# Minibinder mutations at a LytTR family transcriptional regulator

Target, a LytTR family transcriptional regulator from Erysipelotrichales (possibly a single domain): MKILAHNQNISILQEKFQRYNDLDVVLVERGLDFQGVAYVFDMQHLEEVEAYLQSLETSALVIYGKKNQRIYKIDVYKIVYIEGFSKEAYIHTMDEQYEIKEKLYELEERLFDYGFVRISKSLIINCRMIESLEPLLNMKYRIYLKNGEYVELTRNYIASFKKYLKMR

Starting design, an 84-residue minibinder: GIRIFLENKEELRAFLREAIRALKEALERENLNINKSILEKDPESMSEYDIERLARYYVYYVLGAARVLIEFDGDSLTLIIERR

Here is the predicted structure of the unmutated complex.
Amino acid sequence: MKILAHNQNISILQEKFQRYNDLDVVLVERGLDFQGVAYVFDMQHLEEVEAYLQSLETSALVIYGKKNQRIYKIDVYKIVYIEGFSKEAYIHTMDEQYEIKEKLYELEERLFDYGFVRISKSLIINCRMIESLEPLLNMKYRIYLKNGEYVELTRNYIASFKKYLKMR
Amino acid sequence: GIRIFLENKEELRAFLREAIRALKEALERENLNINKSILEKDPESMSEYDIERLARYYVYYVLGAARVLIEFDGDSLTLIIERR
Repeated sequence: MKILAHNQNISILQEKFQRYNDLDVVLVERGLDFQGVAYVFDMQHLEEVEAYLQSLETSALVIYGKKNQRIYKIDVYKIVYIEGFSKEAYIHTMDEQYEIKEKLYELEERLFDYGFVRISKSLIINCRMIESLEPLLNMKYRIYLKNGEYVELTRNYIASFKKYLKMR
Repeated sequence: GIRIFLENKEELRAFLREAIRALKEALERENLNINKSILEKDPESMSEYDIERLARYYVYYVLGAARVLIEFDGDSLTLIIERR
């Protein structure tokens, strides 16, 4: 990420937007000259800048998955859930699945900040794809997903799941 | 490795019914946390996506495989299975 701003504002902007440094984007404070494609902003509207950067971050986050000897670029926002098997992991979209080379614990760490939560030894779900929750006996939950399927939240993951969703 | 070849729709449907039966039995013995909704689908209405998921569950949780390659060719299905 490149920031073109008045000298007095550069440190503040760099600190505020540090998490977005890997994005291929140019921010230009209004009133400065820049030749090229850039997002022009005012210091009074930094919340709009952050919303823009968040939208780029989400759409730029991709995983490469394999199906039938072909490699596909899969946008993270299309993922419904991720399932682990022995030496393999699979990402599931609404109607397709793709083999990925990452292990479940690596994906849990990489995707935690993007709305993905581990709900069992073998499952990570995209919380944006939750349709509804059904409480079950023994403090378990059934999670209904937007693809019309459901999974069960296991006992060992209930506390972290509730904390992530800010449930009480 | 083990290879399973299902030549036609009749063989495929028989395999899918057996896979559902075996997985339900395995779930009674072990508390497997899998996407269980596939076990409620009618084999005759399953898409290739559904069939692939069910076959993978069967190979990993019933047969104890380390890996599987699943290949469709028209109405036929090949499973190439690496054991643990």

The site lay mostly on target strands. Binder helix 3 covered a partly aromatic patch formed by the target's E83, F85, E88, Y90, H92 and Q97, while helix 2 ran beside target residues E149 to E152. All structures and outcomes described here were computed, and none was measured. Mutations were made only in the binder, each variant starting from the best design so far, called the parent sequence.

## Helix 3 and the region around the start of helix 2

The first variant was R56->F + Y60->N. R56 had rested against target F85 and Y90 and hydrogen-bonded to Y90 and Q97; Y60 had contacted F85 and S86 and hydrogen-bonded to E88. The modelled interface deteriorated sharply, and no reliable binding arrangement emerged. Phenylalanine cannot make arginine's hydrogen bonds and asparagine offers little surface to F85, so either loss could have mattered.

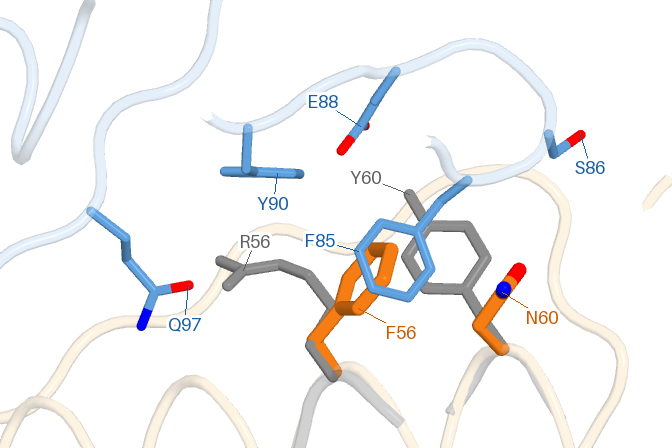
R56->F + Y60->N laid onto the parent's pose near target F85, E88, Y90 and Q97, with old side chains gray, new ones orange and target residues blue. In every panel, a dashed line is a polar contact in that particular model; the description keeps to bonds found in a majority of the models.

N33->Q + Y60->F altered the same tyrosine along with N33, which had touched target S120 and bonded through its backbone to S122. Predicted binding was essentially unchanged, and the parent sequence stayed. Q33 made backbone hydrogen bonds to S120 and S122 and reached T154, while F60 kept only the F85 contact. The tyrosine hydroxyl therefore seemed dispensable in this combination.

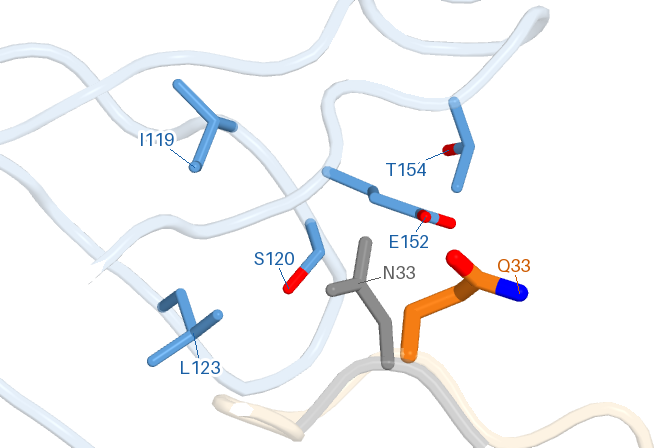
N33->Q beside target S120, L123, E152 and T154.

R13->Y + N31->D changed a helix 1 residue and a loop residue, neither in steady contact with the target. The variant performed on a par with its parent in silico and was not adopted. Y13 remained out of contact, and D31 formed a salt bridge with target K140. Such peripheral charge pairs often contribute little, because water competes for them.

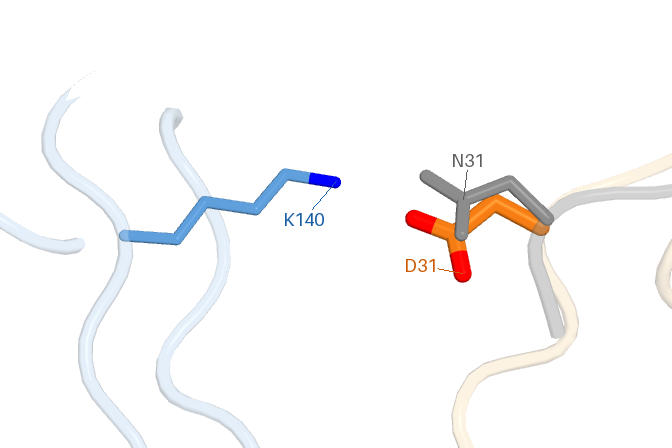
N31->D with target K140.

R53->D + R56->K replaced both central arginines of helix 3. R53 had lain against target H92 and formed a salt bridge with E149, and R56 had engaged F85, Y90 and Q97. This was a much poorer predicted binder, which could not be placed on the target with confidence. Aspartate would be expected to repel E149, and lysine keeps the charge but lacks arginine's flat, hydrogen-bonding guanidinium group. Their separate effects were unresolved.

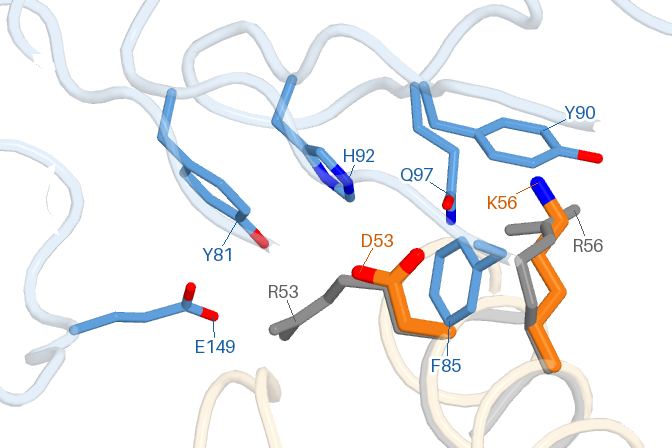
R53->D + R56->K laid onto the parent's pose near target F85, Y90, H92, Q97 and E149.

R56->F + Y60->M returned to the pair covering target F85 and bonding to Y90, Q97 and E88. Predicted binding was far weaker, again without a dependable pose. Hydrophobic side chains alone apparently did not suit this partly polar patch. Every replacement of R56 had accompanied a large loss, though always alongside another mutation.

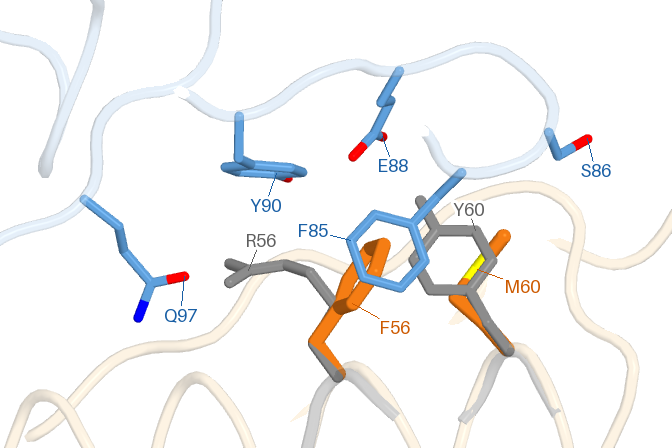
R56->F + Y60->M laid onto the parent's pose near target F85, E88, Y90 and Q97.

## Helix 2 and the E149 strand

In N33->D + N35->A, the residue beside target S120 and S122 changed together with N35, which had hydrogen-bonded to Y81 and E149 and touched V151. The modelled interface improved, and this variant became the parent sequence. D33 hydrogen-bonded to the target backbone at K121 and S122, an interaction well suited to a short carboxylate. A35 only grazed the target, but binder S37 and K41 gained a hydrogen bond and a salt bridge, respectively, to E149. Either mutation could have driven the improvement.

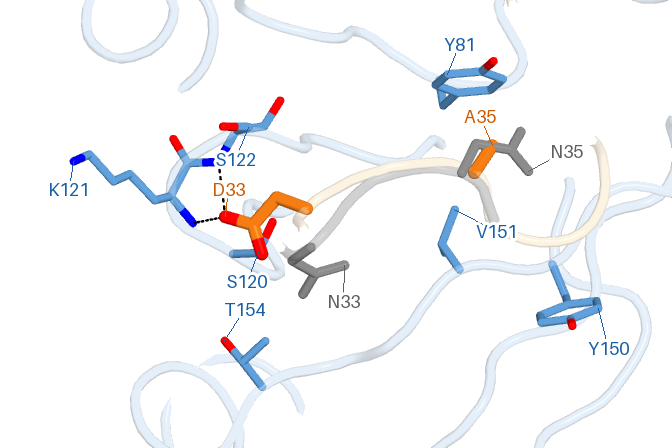
N33->D + N35->A near target Y81, K121, S122, Y150 and V151.

N31->M + D33->E lengthened that aspartate and replaced an asparagine that only brushed target E152 and T154. The variant underperformed by a wide margin in silico. The pose shifted: E33 made a backbone-to-backbone hydrogen bond with E152, M31 lay loosely near S122, and the S37 and K41 links to target E149 disappeared. Binder K36 also approached the like-charged target R142. The longer carboxylate may have fitted poorly, although M31 could also have displaced the helix.

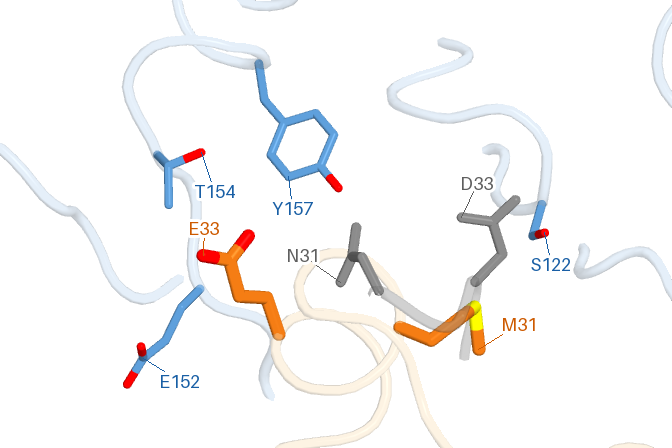
N31->M + D33->E, with the parent laid onto the new pose, near target S122, E152 and T154.

S37->R + A66->E came next. S37 had contacted and hydrogen-bonded to target E149 and Y150, whereas A66, on strand 2, had scarcely reached S86 and E88. The result was a better predicted binder and was carried forward. R37 lay along E149 and Y150 and hydrogen-bonded to the G148 backbone, and E66 formed a salt bridge with target K87. D33 lost its side-chain bonds to the target. Both longer residues plausibly helped by reaching new partners.

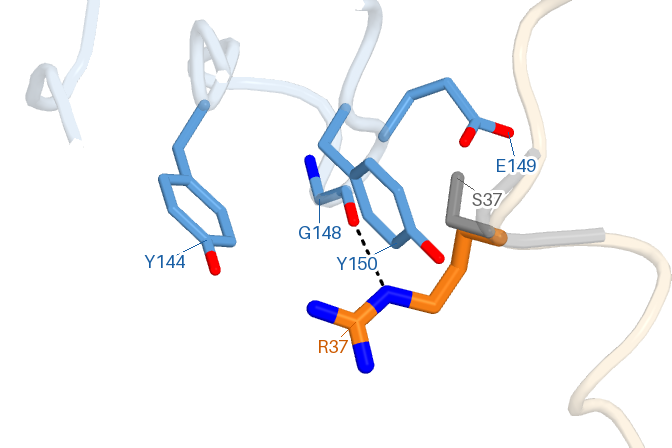
S37->R beside target Y144, G148, E149 and Y150.

D33->W + L69->E replaced D33, by then touching target S120 and bonded through its backbone to S122, and L69, which had no steady target contact. Predicted binding was stronger, making this the new parent sequence. W33 lay against target Y150 and E152, while E69 stayed out of contact. Binder I34 took over the Y81 and E149 contacts from A35 and paired its backbone with Y150. The large indole probably favored this reseating, though E69 was not tested separately.

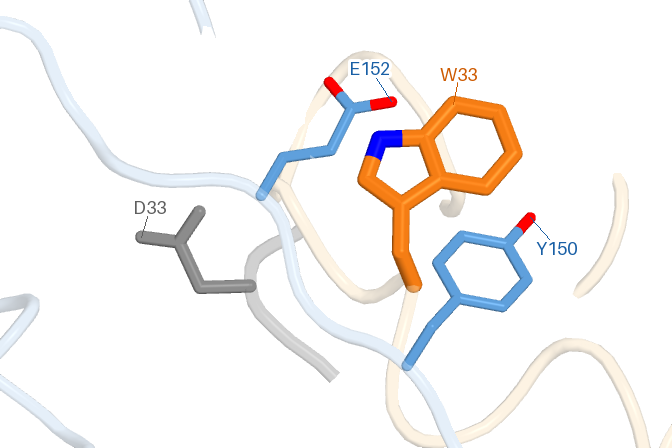
D33->W, with the parent laid onto the new pose, beside target Y150 and E152.

I34->F + R37->S changed the isoleucine seated against target Y81, E149 and V151, and the arginine contacting G148 and E149. The modelled interface deteriorated greatly. F34 made only glancing contacts, S37 bonded to E149 instead of G148, and W33 lost its contact with Y150. The ring may have been too bulky for the isoleucine's place, but removing R37 could also have contributed.

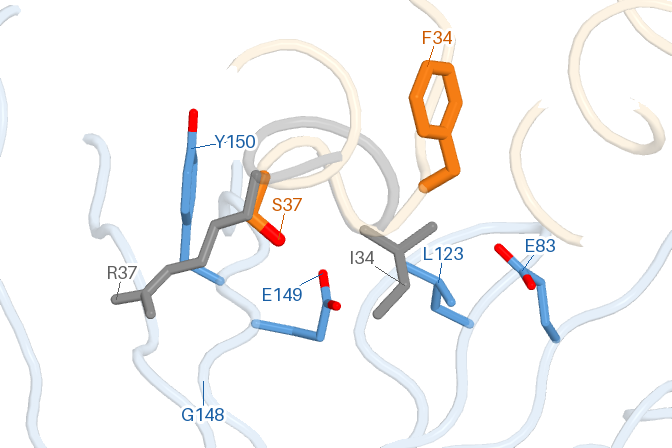
I34->F + R37->S, with the parent laid onto the new pose, near target E83, L123, G148, E149 and Y150.

L6->F + R37->S paired the same removal of the arginine at target G148 with a mutation in strand 1, where L6 had no steady target contact. The variant underperformed in silico. F6 also stayed off the target, and S37 contacted E149 and Y150 without reaching G148. This was the clearest evidence for arginine at position 37, although F6 might have affected the binder's fold.

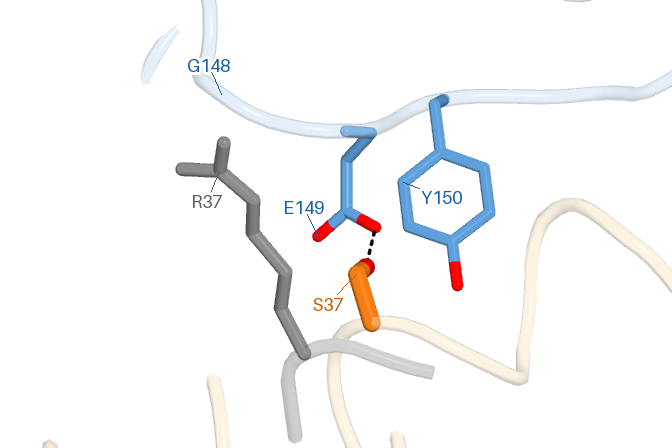
R37->S beside target G148, E149 and Y150.

W33->N + R37->S restored both starting residues, removing the tryptophan from target Y150 and E152 and the arginine from G148. Predicted binding was much weaker. N33 returned to S120 and S122, S37 bonded to E149, and I34 lost its Y81 and E149 contacts and its backbone pairing with Y150. As E69 was still present, this suggested that W33 helped hold I34 in place.

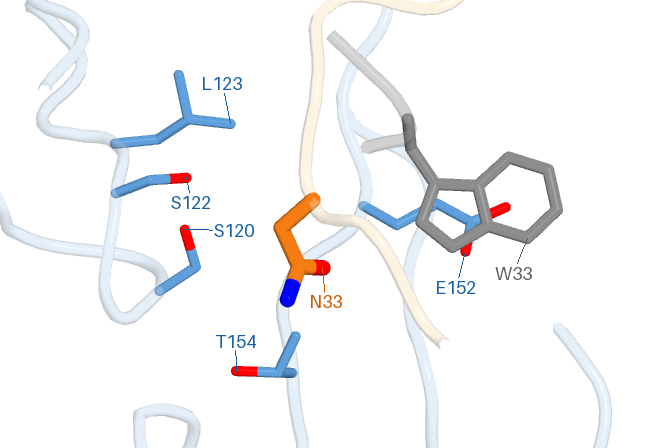
W33->N, with the parent laid onto the new pose, near target S120, S122 and E152.

R37->S + I38->R moved the arginine one position along, from its G148 contact to where I38 had lightly touched target E149. This produced a far poorer predicted binder. R38 formed a salt bridge with E149, but S37 touched only Y150, and the W33 contact with Y150 and the Y60 bond to target E88 were lost. A nearby positive charge apparently could not substitute for R37.

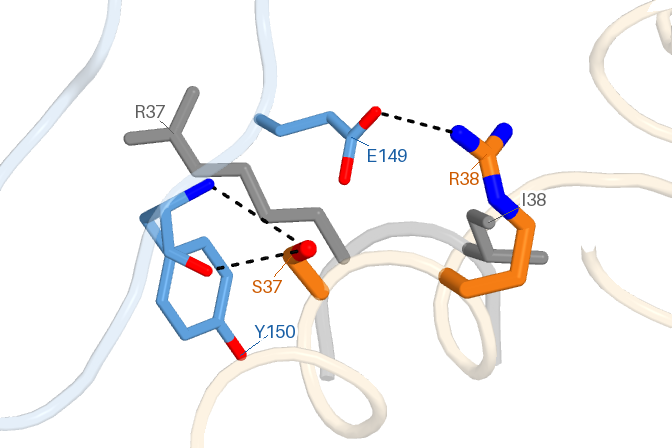
R37->S + I38->R, with the parent laid onto the new pose, beside target E149 and Y150.

## The K87 loop and the H92 pocket

I38->F + E66->T changed the isoleucine skimming target E149 and the glutamate paired with target K87. The variant fell far short of its parent in silico. F38 and T66 made only faint contacts, while R37 lost its hold on G148 and binder Y49 its hydrogen bond to H92. Short, neutral threonine cannot form the K87 salt bridge, and F38 may have disturbed its neighbor R37.

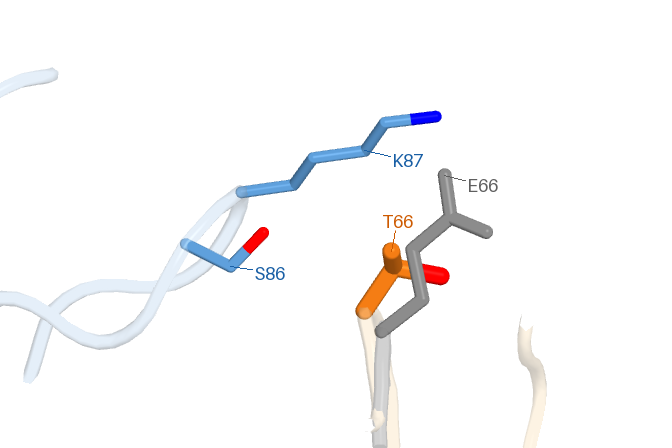
E66->T beside target S86 and K87.

E52->D + R53->H shortened E52, which only brushed target Q97, and replaced R53, which touched H92, hydrogen-bonded to Y81 and formed a salt bridge with E149. The modelled interface deteriorated severely. D52 remained marginal. H53 kept the H92 contact and bonded to target E83, but no longer engaged Y81 or E149, and W33 moved off Y150 and E152. Histidine was probably too short and too weakly charged to connect these parts of the site.

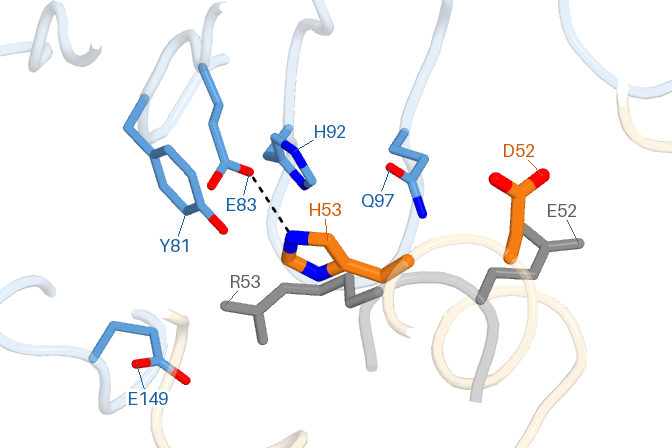
E52->D + R53->H near target Y81, E83, H92, Q97 and E149.

## What the target wants from a binder

The best design carried N33->W + N35->A + S37->R + A66->E + L69->E. It was a far better predicted binder than the starting design, with a confidently modelled interface.

Final sequence: GIRIFLENKEELRAFLREAIRALKEALERENLWIAKRILEKDPESMSEYDIERLARYYVYYVLGAERVEIEFDGDSLTLIIERR

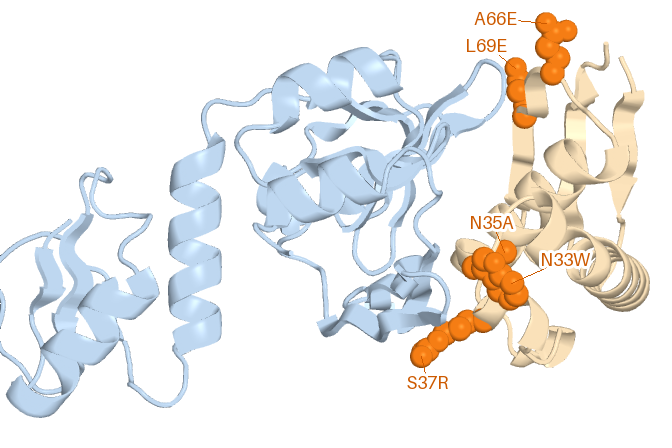
The final complex, with the target pale blue, the binder pale orange and side chains that differ from the start as orange spheres.

On helix 3, the predictions favored arginine at 53 to link target Y81, H92 and E149, and arginine at 56 to engage F85, Y90 and Q97. An aromatic residue at 60 suited F85, with phenylalanine tolerated. Binder Y49 at target H92 and Q97, Y57 and Y61 at F85, and R67 at E88 and E99 also supported the interface but were never mutated.

Elsewhere, the predictions favored tryptophan at 33 against target Y150 and E152, isoleucine at 34 against Y81 and V151, arginine at 37 reaching the G148 backbone, and glutamate at 66 facing K87. They disfavored variants that removed any of the arginines at 37, 53 and 56, introduced phenylalanine at 34 or 38, or put a short neutral residue back at 66. Because mutations came in pairs, these individual preferences remain inferences.